# Fitting a minibinder to a mixed helical surface

How can a small protein cover exposed hydrocarbon while satisfying the polar groups beside it? That is the problem posed by this site on bacterial 2-C-methyl-D-erythritol 2,4-cyclodiphosphate synthase, where helices mix greasy and charged side chains next to a polar loop. Every structure and binding effect described here is a computational prediction, not a measurement.

Target sequence: MESKELFFSTIGQDSHRFLDSTTTEGVGIILGGVSIPFEKKMDANSDGDVVLHAITNAISGFTCRNILGAIADELCLVQGNKDSSLYLRIALENLSKLNAKVAHVSISIECKRPKLSPYIEEMRLSLANLLGVDGNHIGITATTGEGLTSFGKGEGIQVLAILTICQIQ

Starting minibinder, 78 residues: DELSDPEARAEFEKLLAKLMKLKARIEASSDPKEQRRIAKKALKILKKINKKGFLRLFPGSRKLYNALIVFIFVYAYQ

Computed backbone of the complex, before any changes:
């Protein structure tokens, strides 16, 4: 049996704005599969997990199979399924069909509020489970970007994700 | 409050059985065009299950249903 491990870098991005009007019923937001207390909701058709969306887009950057957009809309609006982990599971299955897997994840979050530092370890463990990757290979940083952008001014959250993909040939 | 409606349960189980048959046909095919066609047919059944509210009525089937969604979507959009 001859096999070769090839490594590729891929990037994904996503962002969502906050809705203005959920002050009394705000149950929080979901990032990286983790519920985080917050008084505002994401403006999204799905559960608004922008971390999972960025990772899904990074996988699509390797597979060349876009999930967010028509497929996600079909799941969310037509099939009534708002769970962003399903978008990720579809992307991971496409990756597996190419004999590839995620080897490392580096995530940068631009966000003013909520404060993310108390939740980073829980997000790392959640993502490790969803991706089948050791938690030591999930890195997450967060910044306000000194308030220079709409995300840093508290209007929403932006996520960039760089993945290392390992493909066996 | 009709969470255990026998007629709804029977209809839901018939639709799941149809999905399982379509999944088996996809698995038996080596032709990507045929796989996509069958998967697109299965999407219509998934839509019906959602429209009928069966997953709200029978939440214990969510894990199986989600696995079928992932499988069908992979082949429908391959």
């Amino acid at each position: 049996m001859e096999s070769k491990e090839l490594f590729f870098s891929t990037i994904g991005q996503d962002s969502h704005r906050f809705l203005d009007s959920t002050t009394t019923e705000g149950v929080g937001i979901i990032l990286g599969g983790v519920s985080i207390p917050f008084e505002k909701k994401m403006d999204a058709n799905s559960d608004g997990d922008v971390v999972l969306h960025a990772i899904t887009n990074a996988i699509s950057g390797f597979t060349c199979r876009n999930i967010l957009g028509a497929i996600a809309d079909e799941l969310c609006l037509v099939q009534g399924n708002k769970d962003s982990s399903l978008y990720l599971r579809i992307a991971l299955e496409n990756l597996s069909k190419l004999n590839a897997k995620v080897a490392h994840v580096s995530i940068s979050i631009e966000c003013k509020r909520p404060k993310l530092s108390p939740y980073i370890e829980e997000m790392r463990l959640s993502l490790a489970n969803l991706l089948g990757v050791d938690g030591n290979h999930i890195g997450i940083t967060a910044t306000t970007g000194e308030g220079l952008t709409s995300f840093g001014k508290g209007e929403g959250i932006q996520v960039l994700a760089i993945l290392t993909i390992c493909q066996i040939q | 409050d009709e969470l255990s409606d026998p007629e709804a349960r029977a209809e839901f189980e018939k639709l799941l059985a149809k999905l399982m048959k379509l999944k088996a046909r996809i698995e038996a095919s080596s032709d990507p065009k045929e796989q996509r066609r069958i998967a697109k047919k299965a999407l219509k059944i998934l839509k019906k299950i959602n429209k009928k509210g069966f997953l709200r009525l029978f939440p214990g089937s969510r894990k199986l249903y989600n696995a079928l969604i992932v499988f069908i979507f992979v082949y429908a959009y391959q």

The binder meets the target with helix 2, which includes positions 43 to 50, and helix 3, which includes positions 62 to 77. Each step makes a pair of swaps in the current lead, the best design so far, so its outcome belongs to the pair.

## Y65T/I69F

Problem: With Y65T/I69F, would the binder hold the target more firmly?

Solution: No, less firmly, by prediction. On helix 3, Y65 only grazes target Q79, and threonine finds no lasting partner. I69 rests against target L75, while phenylalanine keeps that contact and also reaches Q79. These contacts do not readily explain the decline. The starting design remains the current lead.

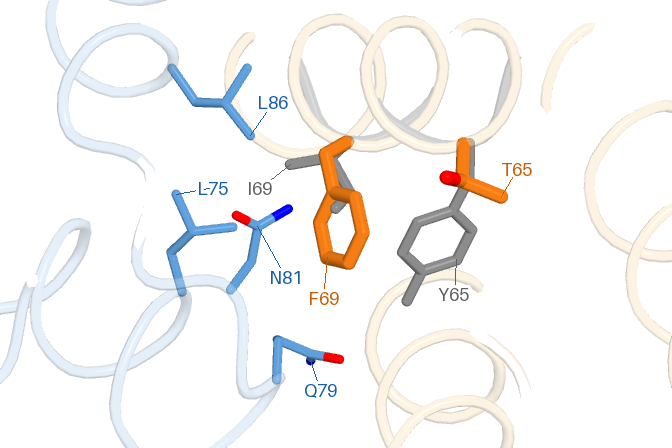
I69F and Y65T, with old side chains in gray, new ones in orange, and target L75, Q79, N81 and L86 in blue. In every panel, a dashed line is a polar contact in that particular model; the text counts only contacts that most of the models share.

## N50D/F73Y

Problem: Is N50D/F73Y expected to enhance or reduce affinity?

Solution: It is expected to reduce it, and the pair is dropped. Binder N50 hydrogen-bonds to the backbone of target V78; aspartate loses that bond, plausibly because it lacks the amide donor. Y73 keeps the ring's packing and adds a hydrogen bond to target Q79, but binder L43 and K47 lose their backbone bonds to that glutamine.

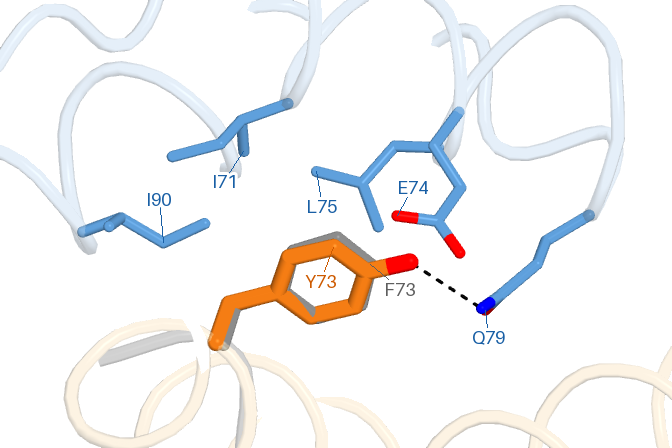
F73Y among target I71, E74, L75, Q79 and I90.

## K63P/Y77F

Problem: Sort K63P/Y77F into one of three bins: stronger binder, weaker binder or no change.

Solution: A stronger binder is predicted, and this becomes the current lead. Position 63 has no stable target contact before or after. Near the end of helix 3, Y77 lies against target I71, whereas F77 also meets target E74 and makes a backbone hydrogen bond to target R65. Shedding the hydroxyl may let the ring settle better.

Helix 2 changes partners too. Binder L46 now touches target V78, and K47 gains a salt bridge with target E74 and packing against target L77. The backbone bonds from binder L43 and K47 to target Q79 disappear. Either swap could drive this rearrangement, since proline can reshape a helix without touching the target.

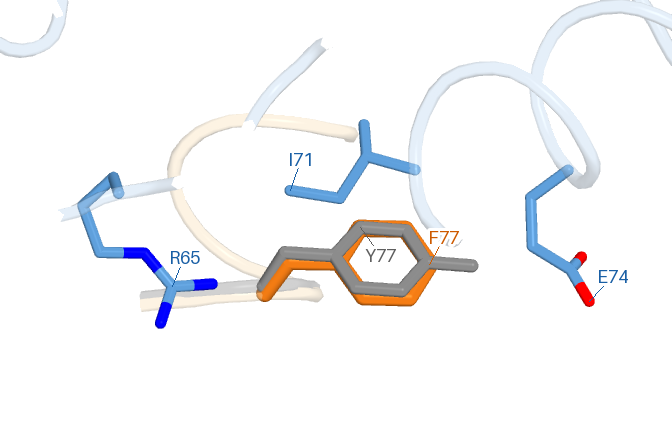
Y77F beside target R65, I71 and E74.

## F73I/V74F

Problem: Is F73I/V74F tolerated without loss of affinity?

Solution: No, much of the predicted affinity is lost. Binder F73 nestles among target I71, E74, L75, V78 and I90, and isoleucine no longer reaches E74 or V78. Next door, the binder's V74F keeps target K97 but gives up E93. A broad ring at 73 probably covers this patch better than a branched chain. The lead stands.

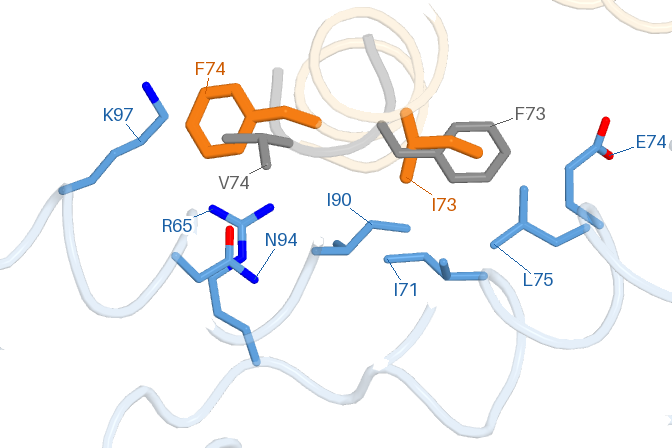
F73I and V74F with target I71, E74, L75, I90 and K97.

## L46W/R62F

Problem: How is binding affected by L46W/R62F?

Solution: Very negatively, in the prediction. In the lead, binder L46 touches target V78, and R62 hydrogen-bonds to the backbone of target Q79. The variant cannot be placed reliably, so its contacts are unknown. Tryptophan may crowd helix 2, and a phenylalanine side chain cannot donate arginine's bond. Neither swap is kept.

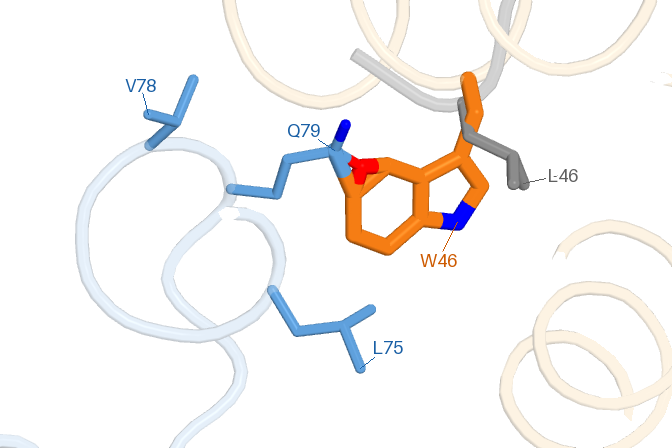
L46W with target L75, V78 and Q79.

## N50T/V70I

Problem: Would N50T/V70I give the binder a firmer hold?

Solution: No, the modelled hold is looser, so the lead stays. Binder N50 now hydrogen-bonds to the backbones of target L77 and G80. The shorter threonine bonds to target V78 instead, and binder Y65 loses its packing there. On helix 3, I70 meets target L86, R89 and I90 just as valine does. The contacts point toward position 50, without proving it responsible.

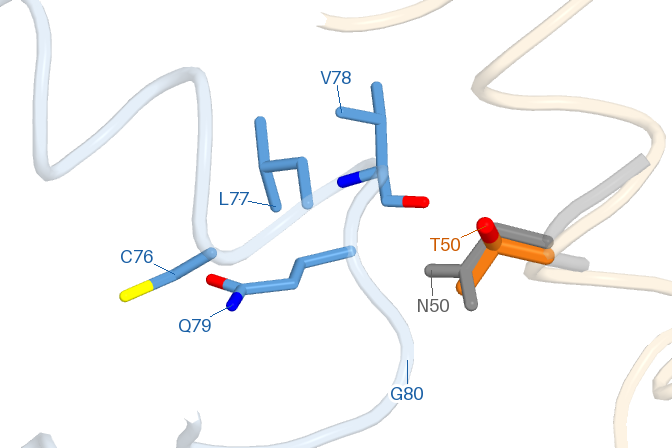
N50T beside target L77, V78, Q79 and G80.

## N50V/R62K

Problem: Should N50V/R62K be affinity-enhancing or affinity-reducing?

Solution: It is expected to be strongly reducing, and is set aside. V50 still touches target V78 but has no polar group to replace asparagine's bonds to the target backbone. K62 keeps arginine's charge yet loses its bond to target Q79, suggesting that reach and hydrogen-bond geometry matter beyond charge alone.

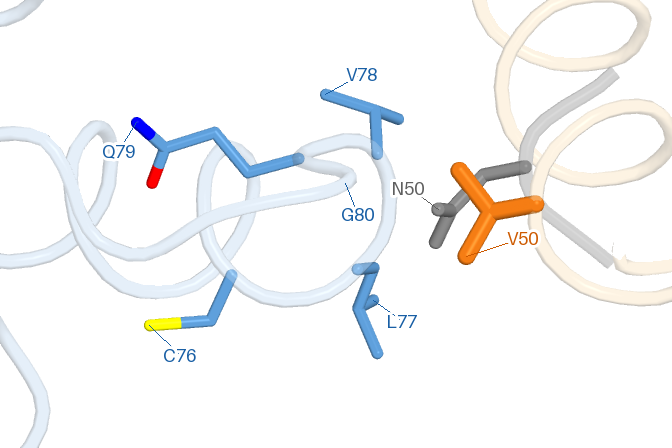
N50V along the target stretch from C76 to G80.

## R62Y/F73T

Problem: Where does R62Y/F73T belong: stronger, weaker or unchanged?

Solution: Far weaker, by prediction. Y62 loses the bond to target Q79, and the small T73 retains only target I71 and I90. Helix 2 regains its early backbone bonds to Q79 while losing the K47 salt bridge and its packing by L46 and K47. Swaps on one helix can thus unsettle the other. The lead is retained.

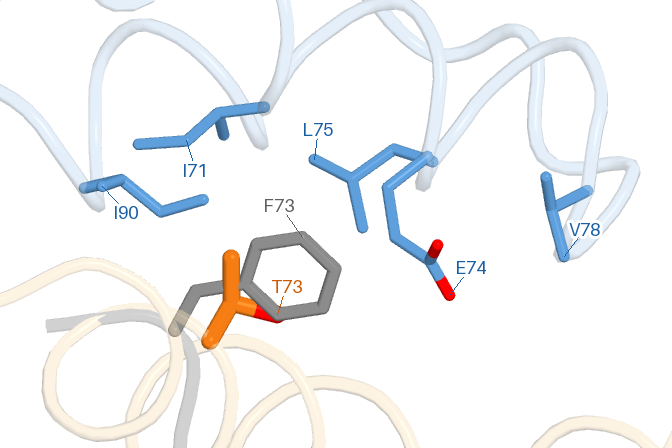
F73T facing target I71, E74, L75, V78 and I90.

## L46F/R62Y

Problem: Can the binder accept L46F/R62Y without losing affinity?

Solution: No, computed affinity falls sharply, and the pair is discarded. F46 leaves target V78 and merely brushes Q79, while Y62 finds no steady replacement for arginine's bond. Binder K47 also loses its salt bridge, and N50 its bond to target L77. A larger hydrophobic side chain evidently need not pack more extensively.

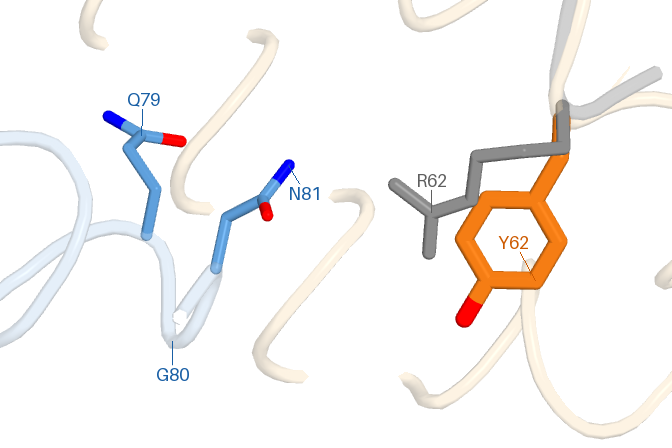
R62Y near target Q79, G80 and N81.

## V74A/F77W

Problem: What does V74A/F77W do to binding?

Solution: It is predicted to harm it greatly. Binder A74 still touches target E93 but trades packing against K97 for a backbone hydrogen bond. W77 keeps target I71 while losing target E74 and R65, and binder L46 slips off target V78. Alanine may be too small and tryptophan too bulky for this end of helix 3. The lead is unchanged.

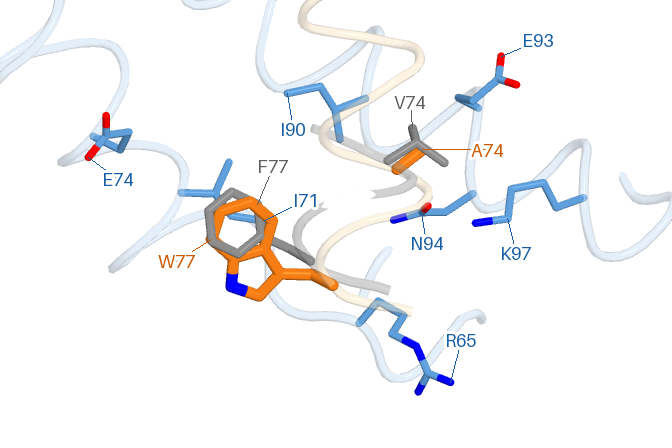
V74A and F77W with target R65, I71, E74, E93 and K97.

## I69Q/F77Y

Problem: Carrying I69Q/F77Y, would the binder grip more tightly?

Solution: No, a weaker grip is predicted, and neither swap stays. Binder I69 now lies against target V78 and L86; glutamine instead touches target L75 and hydrogen-bonds to N81. Restoring Y77 leaves that ring with target I71 alone, and helix 2 reverts toward its starting contacts although P63 remains. This hints that F77 contributes to the earlier gain, though Q69 clouds the comparison.

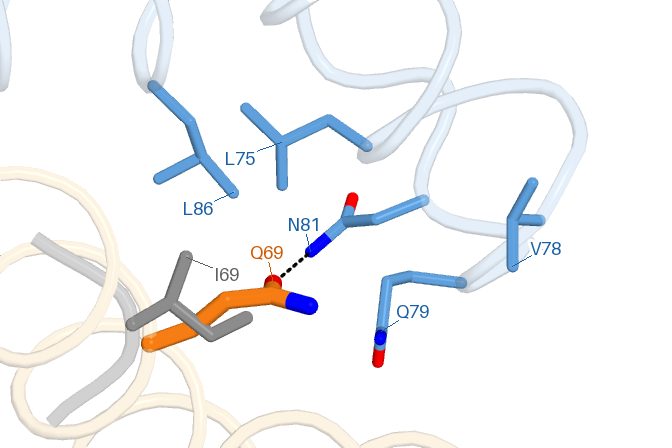
I69Q among target L75, V78, N81 and L86.

## L46Y/R62T

Problem: Is L46Y/R62T expected to raise or lower affinity?

Solution: It is expected to lower it greatly, so the lead holds. No trustworthy bound arrangement emerges to show what replaces leucine's contact with target V78 or arginine's bond to target Q79. A ring may fit poorly at binder position 46, but losing R62 could also account for the result.

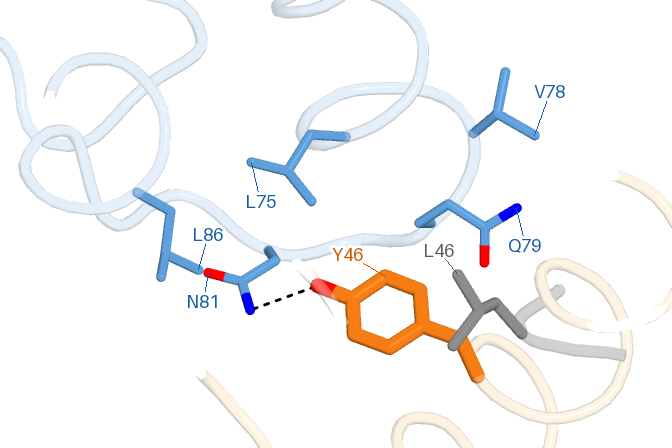
L46Y with target L75, V78 and Q79.

## F73H/Y75R

Problem: Does F73H/Y75R make a stronger binder, a weaker one or no difference?

Solution: A much weaker one, as modelled. H73 hydrogen-bonds to target Q79 but loses target E74, V78 and I90, perhaps because a small polar ring suits this patch poorly. Binder Y75 hydrogen-bonds to target K97. Arginine instead forms a salt bridge with target E93, while bringing positive charge close to K97, which may offset the attraction. The pair is dropped.

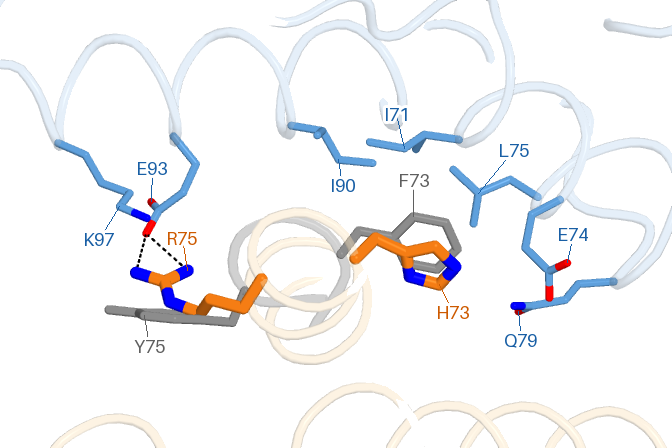
F73H and Y75R with target I71, L75, Q79, E93 and K97.

## F73Q/F77P

Problem: Does affinity survive F73Q/F77P intact?

Solution: No, a large loss is predicted, and the lead stays. Both binder rings that cover target I71 and E74 are removed, and the variant's position on the target is uncertain. Glutamine offers less nonpolar surface and proline may distort the helix end, but these are chemical inferences only.

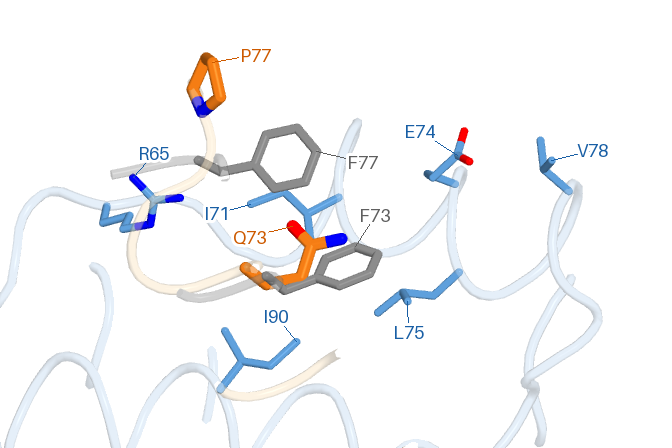
F73Q and F77P with target R65, I71, E74, L75, V78 and I90.

## L43N/R62K

Problem: How does binding respond to L43N/R62K?

Solution: Very negatively, by computation. On helix 2, L43 only skims target E74 and V78, and asparagine gains a hydrogen bond to target Q79. However, K62 again fails to replace arginine's bond, while binder L46 and K47 lose their packing against target V78 and L77. The new polar contact apparently cannot compensate, and neither swap is kept.

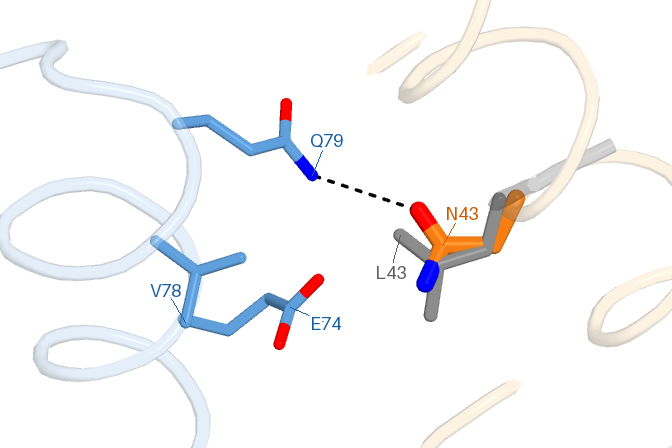
L43N near target E74, V78 and Q79.

## Y65D/Y75F

Problem: Would the binder hold on more firmly with Y65D/Y75F?

Solution: No, far less firmly, by prediction. In the lead, which is retained, binder Y65 lies against target V78 and bonds to its backbone, while Y75 bonds to target K97. The swaps remove both hydroxyls and the ring at 65. That may explain the loss, but there is no dependable model of the new contacts.

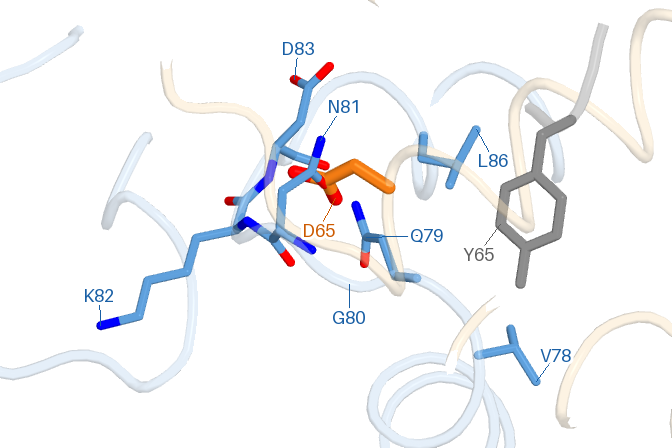
Y65D, with the variant laid onto the current lead's pose, near target V78, Q79, N81 and D83.

## N66D/A67D

Problem: Is N66D/A67D expected to enhance affinity or reduce it?

Solution: It is expected to enhance it, and the pair joins the current lead. On helix 3, D66 touches target L86 as asparagine does. A67 scarcely reaches target R89, whereas D67 forms a salt bridge with it. Adding a complementary charge while preserving the existing packing is the likely benefit, although neither swap is tested alone.

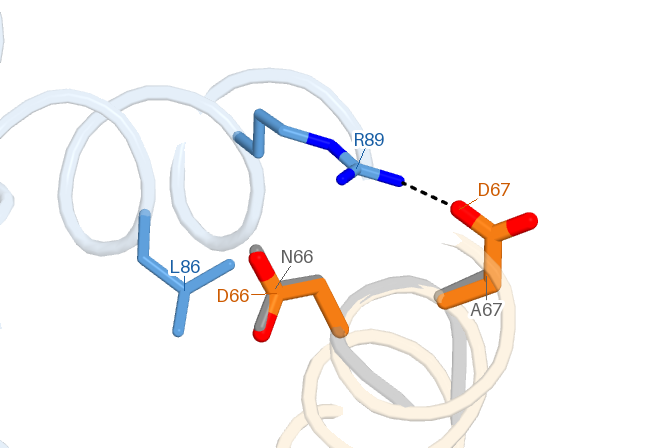
N66D and A67D beside target L86 and R89.

## What this target wants from a binder

The best design overall carries K63P/N66D/A67D/Y77F and is predicted to bind far better than the start.

Final sequence: DELSDPEARAEFEKLLAKLMKLKARIEASSDPKEQRRIAKKALKILKKINKKGFLRLFPGSRPLYDDLIVFIFVYAFQ

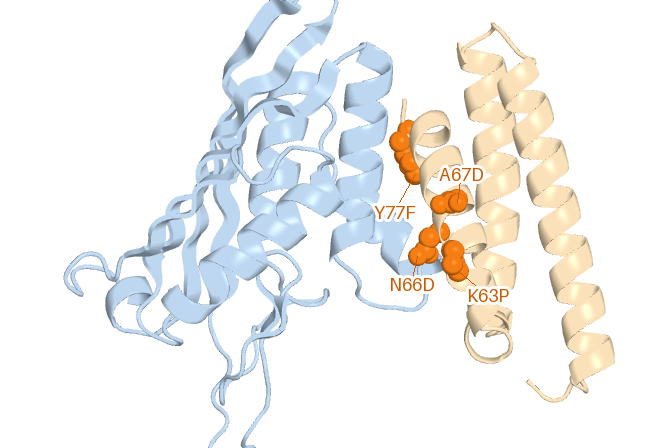
The whole final complex, with the target pale blue, the binder pale orange and side chains that differ from the start as orange spheres.

The predictions favor a nonpolar face on helix 3. Phenylalanine at binder position 73 spans target I71, E74, L75, V78 and I90, and another at 77 extends the cover over I71 and E74. Moderately sized aliphatic side chains complete the binder's packing: I69, V70 and V74, with L46 on helix 2.

Around that face, they favor precisely placed polar groups. Binder N50, R62 and Y65 bond to the target backbone at L77, Q79 and V78, respectively, and binder Y75 bonds to target K97. Lysine at 47 pairs with target E74, and aspartate at 67, introduced alongside D66, pairs with target R89.

Because the swaps come in pairs, each warning is an inference. The predictions disfavor smaller or more polar residues at binder position 73, departures from phenylalanine at 77, rings at 46, replacement of N50 or R62, and positive charge beside target K97. They also discourage trading established packing for new hydrogen bonds to target Q79, which appear repeatedly in designs predicted to bind more weakly.